# Pairing a minibinder with a KfrA helix

How do you hold on to the side of a helix? There is no deep pocket to fill, only a narrow stripe of leucine, methionine, isoleucine and valine, bordered by polar glutamines and threonines. That is the problem posed by our site on a KfrA N-terminal DNA-binding domain-containing protein from Ferrimonas. We approach it with an 87-residue minibinder of two helices joined by a loop.

Target sequence: MDATILAALQQLSAIGKQPTVALLKSKVGRGFPLPVLIDAIKQYKTNPDAITVTTTQAANHDVSLADLQRQMKQMQQQIDQLTATVAKLTQSQ

Starting binder: SPEDAGLSPPEARKRRILRRMMRISLRNLRRARSAIVTFRRMAARVKASGDDSSAARRFLADIKASLRTAKRLEKKFIERAKKVRAA

The site runs from target V63 to T90. Each step makes one or two substitutions in the parent sequence, meaning the best binder so far. All the structures and effects we discuss come from comparing computer predictions, and none is measured.

## The binder's helices and connecting loop

We begin with V46P. This form of the binder is predicted to grip the target less tightly, and it has no reliable placement. Binder V46, in the first helix, makes no steady target contact. Proline lacks a backbone hydrogen-bond donor, so it may disturb the helix that supports the interface. We keep the parent sequence.

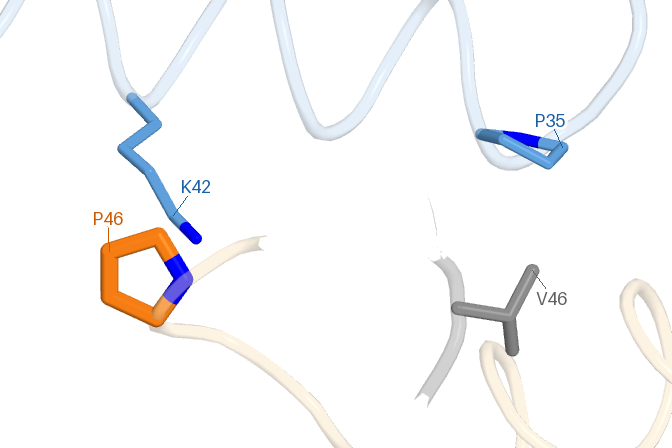
V46P overlaid on the parent's pose with target P35 and K42, showing the old side chain in gray, the new one in orange and the target in blue. Only one of the repeated predictions is pictured each time, with dashes for its possible hydrogen bonds; some don't hold up in repeat predictions, and the text doesn't count them.

Next come D51G and L73W. As a result, predicted affinity is lost, and the docking becomes uncertain. Binder D51 is a loop residue with no steady contact, whereas L73, in the second helix, rests against target M72, M75 and Q76. Tryptophan may crowd that spot, or glycine may loosen the loop. Neither is kept.

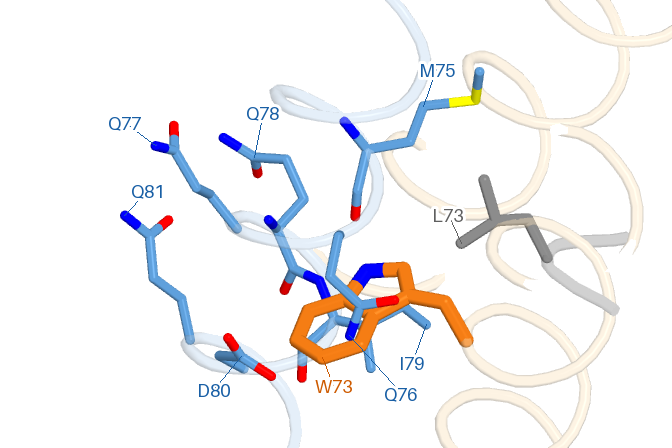
L73W overlaid on the parent's pose, with target residues M75 through Q81.

The variant with M42V and F59W should bind less tightly than the parent sequence. Binder M42 touches target S64 and L65, and F59 meets L65 from the other helix. Valine shortens one side chain while tryptophan enlarges the other, but without a trustworthy pose we cannot see which matters. We discard both.

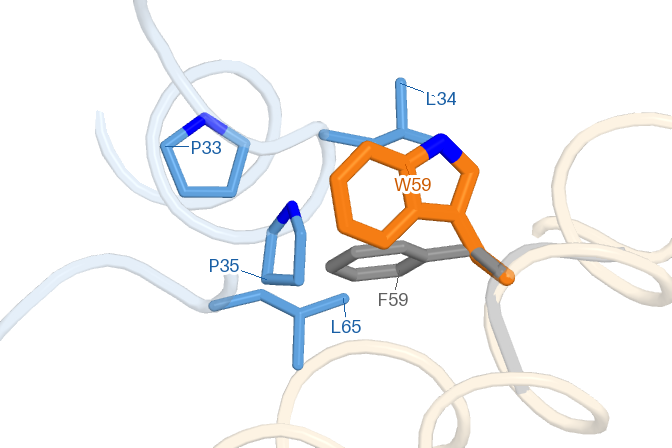
F59W overlaid on the parent's pose, with target P33, L34, P35 and L65.

Now A70R. The model has this form gripping less tightly, with no convincing arrangement of the complex. Binder A70, in the second helix, only grazes target M72. A long, charged arginine plausibly fits poorly beside that nonpolar side chain, and the alanine stays.

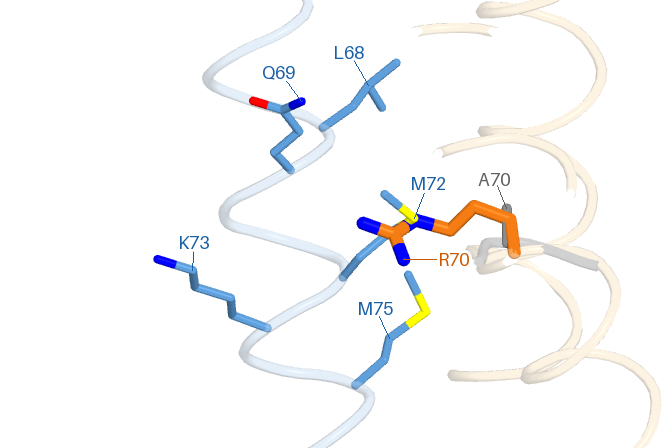
A70R overlaid on the parent's pose, with target L68, Q69, M72, K73 and M75.

With F59I and R80W together, computed affinity falls and the binder's position is in doubt. Binder F59 lies against target L65, and R80 against L82, far along the site. The pair removes an aromatic ring at one end and adds a bulky one at the other. Either could be responsible, and we keep neither.

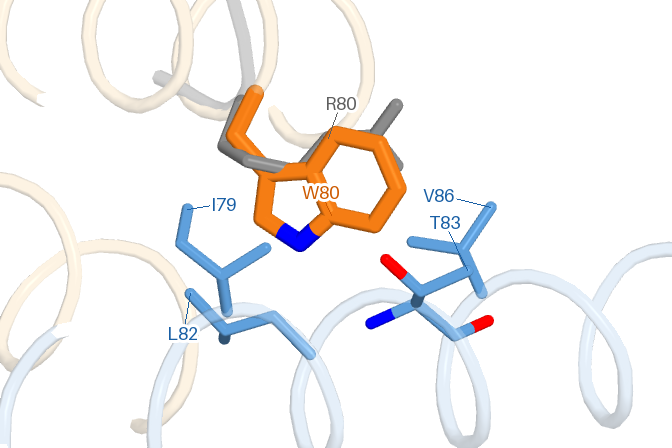
R80W overlaid on the parent's pose, with target I79, L82, T83 and V86.

## Along the target's methionines

The variant carrying R31I and K76E is expected to bind less tightly than the parent sequence, and its pose is unreliable. Binder R31 lies against target M75, and K76 against I79. Both have long carbon stems that can cover nonpolar surface. Isoleucine gives up reach and a polar tip, while glutamate reverses a charge. Both are set aside.

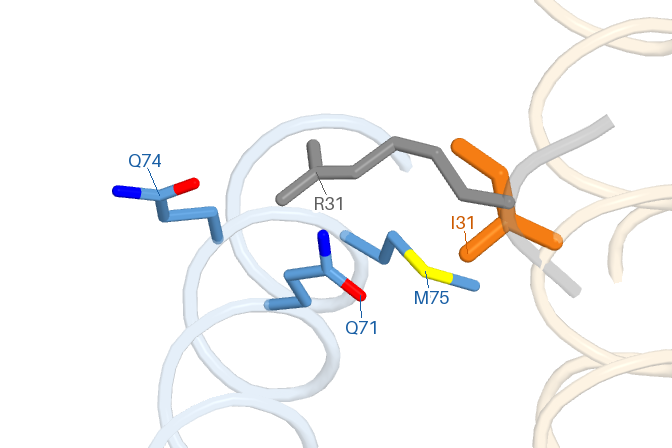
R31I with target Q71, Q74 and M75.

Take F39E with A48W. This form is predicted to hold the target more weakly, with no dependable docking. Binder F39 covers target L65, L68 and M72, while A48 has no steady contact. Burying a carboxylate among those greasy residues would be costly, so I suspect the glutamate, although the pair does not isolate it. The parent sequence stands.

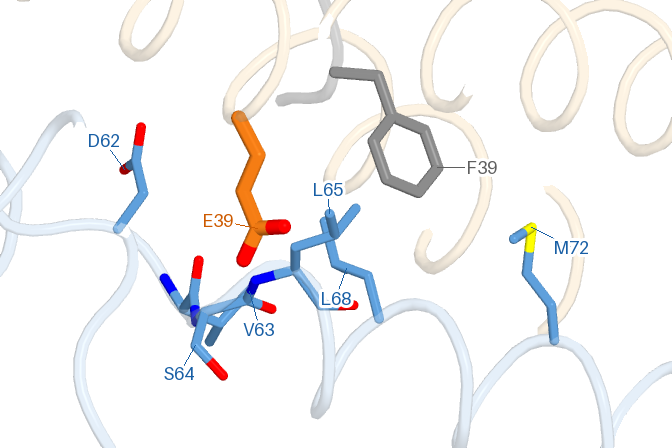
F39E overlaid on the parent's pose, with target D62, V63, S64, L65, L68 and M72.

Combining A32L and S66W costs predicted affinity and leaves the pose unresolved. Binder A32 just brushes target M75, and S66 forms a hydrogen bond with Q69. Both replacements add bulk, and tryptophan also removes the hydroxyl that suits a glutamine partner. We carry neither forward.

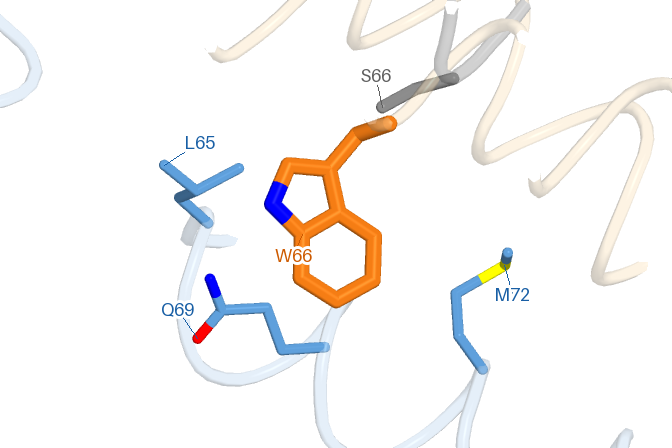
S66W with target L65, Q69 and M72.

The M42I and F77I variant should bind less tightly than the parent sequence, and the model cannot place it with confidence. Binder M42 meets target S64 and L65, while F77 spreads across M75, Q78, I79 and L82. Isoleucine is just as nonpolar, but its short, branched shape may replace neither methionine's reach nor a ring's broad face. Both originals stay.

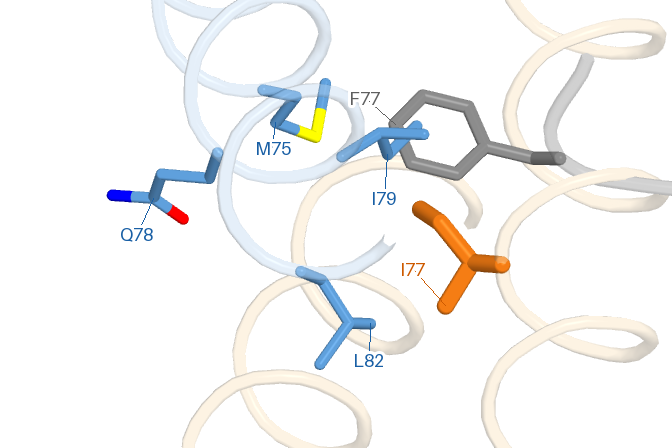
F77I with target M75, Q78, I79 and L82.

Now A32V alone. This form is predicted to grip about as tightly as the parent sequence. Valine turns alanine's glancing touch on target M75 into real packing, and binder M42 picks up target L68. However, binder L73 loses target M75, and R80 loses L82. The gains and losses seem to cancel, so we keep alanine.

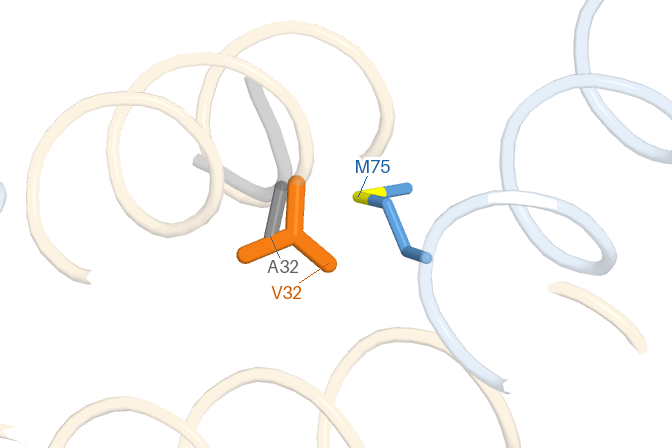
A32V with target M75, the parent binder overlaid on the variant's pose.

## The two ends of the site

Our next substitutions are I17L and A87L. As a result, predicted affinity rises sharply. Binder I17, in the first helix, only skims target T85 and L89, whereas leucine settles against both. At the binder's C-terminus, A87 has no steady contact, but leucine reaches target L89. Covering that nonpolar residue from both positions probably explains the gain, though we cannot divide the credit. This becomes the parent sequence.

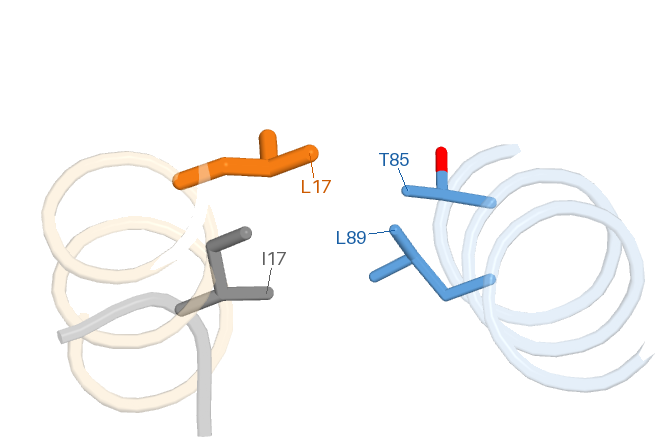
I17L with target T85 and L89.

The variant with M21L and N28Y should bind far less tightly than this parent. Binder M21 spans target L82, T85, V86 and L89, and leucine retains only L82 and T85. Tyrosine keeps asparagine's partners, target M75 and Q78. Elsewhere, binder R31 loses its hydrogen bond to target Q74, and R80 loses L82. Shorter reach at one position or extra bulk at the other may be responsible, and both are dropped.

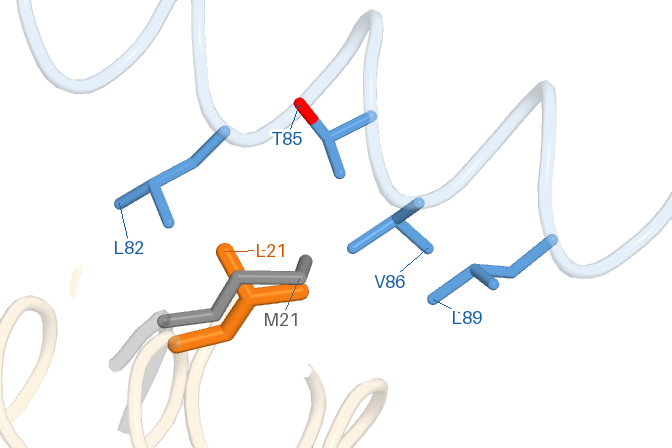
M21L with target L82, T85, V86 and L89.

Consider M42L with F59W. The modelled grip of this form is much weaker. Leucine gives up methionine's contact with target S64, and tryptophan hardly reaches L65, where phenylalanine packs. Binder N28 gains a hydrogen bond to target Q78, but R31 loses its bond to Q74, F77 leaves Q78, and R80 leaves L82. Such distant effects suggest a shift along the whole interface. We keep the parent sequence.

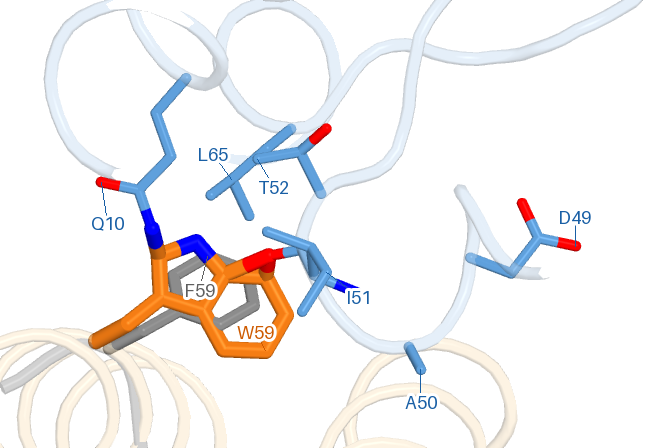
F59W with target Q10, D49, A50, I51, T52 and L65, the parent binder overlaid on the variant's pose.

With L87M, computed affinity is essentially neither gained nor lost. Methionine at the binder's terminus keeps leucine's contact with target L89 and adds V86. The extra contact brings no clear benefit, which suggests that either nonpolar side chain serves here. Leucine stays.

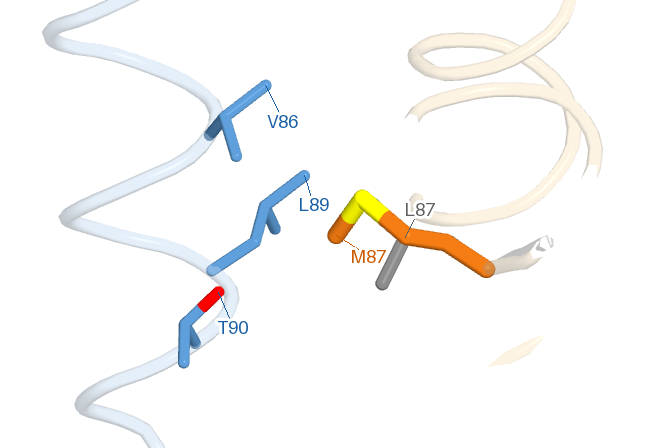
L87M with target V86, L89 and T90, the parent binder overlaid on the variant's pose.

The F39L and K76Q variant should bind more tightly than the parent sequence. Binder F39 touches target L65, L68 and M72, while leucine touches only L68. Glutamine lies against target I79, as lysine does. The contacts do not explain this gain. Leucine may fit more easily, or a neutral side chain may suit I79 better than a charged one. Both pass into the new parent sequence.

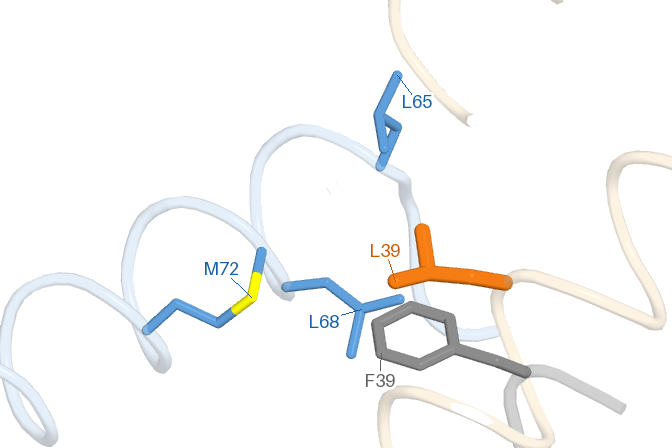
F39L with target L65, L68 and M72.

## The patch around target I79 and L82

Now R80M. This form is predicted to grip more tightly. In the current parent, binder R80 lies against target I79 and L82 and hydrogen-bonds to T83. Methionine gives up that bond but packs against I79, L82, T83 and V86. Elsewhere, binder N28 loses target M75, and K83 loses V86. An uncharged, nonpolar side chain of moderate size seems to suit this largely greasy patch, and we adopt it.

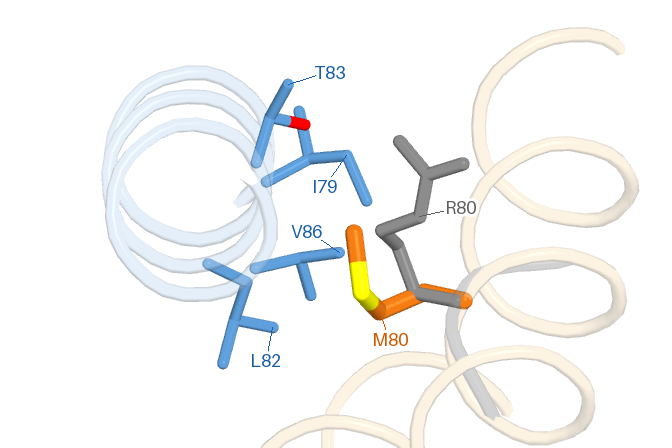
R80M with target I79, L82, T83 and V86, the parent binder overlaid on the variant's pose.

Changing the binder by Q76S leaves predicted affinity about where it is. Serine still touches target I79, as glutamine does, despite being much shorter. Length apparently matters little between these neutral residues, and the parent sequence keeps glutamine.

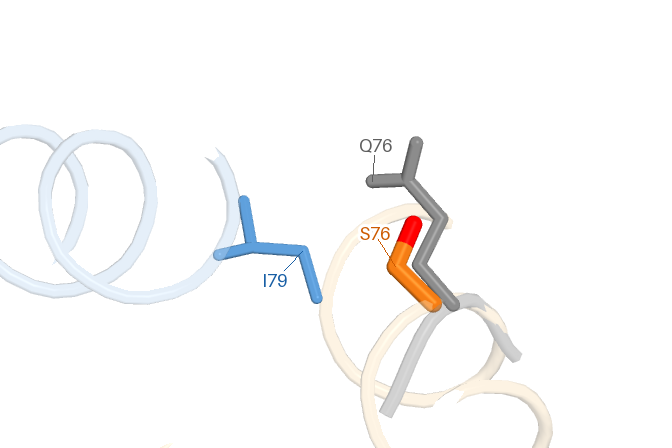
Q76S with target I79.

The M80I variant should bind about as well as the parent sequence. Isoleucine holds on to target L82 but gives up I79, T83 and V86. Binder K83 regains target V86, while L17 loses T85 and I24 loses Q78. Since the outcome hardly moves, nonpolar character here may matter more than methionine's wider reach. Methionine stays.

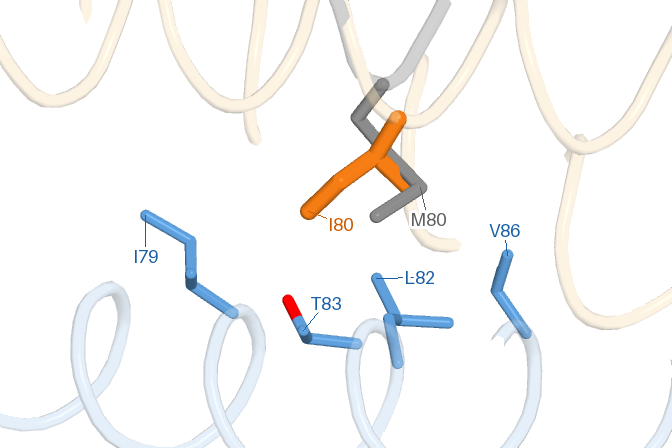
M80I with target I79, L82, T83 and V86.

## The interface as a whole

The best design carries I17L, F39L, K76Q, R80M and A87L. It is predicted to bind far more tightly than the starting binder, and its interface is modelled with confidence.

Final binder: SPEDAGLSPPEARKRRLLRRMMRISLRNLRRARSAIVTLRRMAARVKASGDDSSAARRFLADIKASLRTAKRLEKQFIEMAKKVRAL

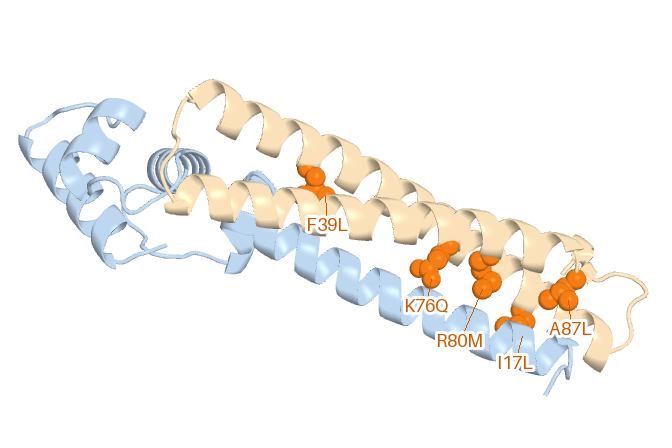
The final complex, with the target in pale blue, the binder in pale orange and the side chains that differ from the start as orange spheres.

So what does this target want? The predictions favor nonpolar cover along its whole stripe. Toward the target's C-terminus, they favor leucine at binder position 17 together with leucine or methionine at 87, both meeting target L89. Binder M21 reaches across target L82, T85 and L89, and methionine or isoleucine at binder position 80 covers L82.

In the middle, the favored design keeps binder L73 and F77 against target M72, M75, I79 and L82, with a neutral glutamine or serine at binder position 76. At the other end, binder L39, M42 and F59 cover target L65 and L68. The polar border is met by hydrogen bonds from binder R31, S66 and R72 to target Q74, Q69 and Q76, respectively.

The predictions argue against proline at binder position 46 and arginine at 70. More tentatively, because these substitutions come in pairs, they discourage glutamate facing the nonpolar stripe, tryptophan at contact positions, tyrosine at binder position 28, and branched replacements for binder M21, M42, F59 or F77. They favor side chains that match the local shape and polarity, since an added contact alone does not reliably raise predicted affinity.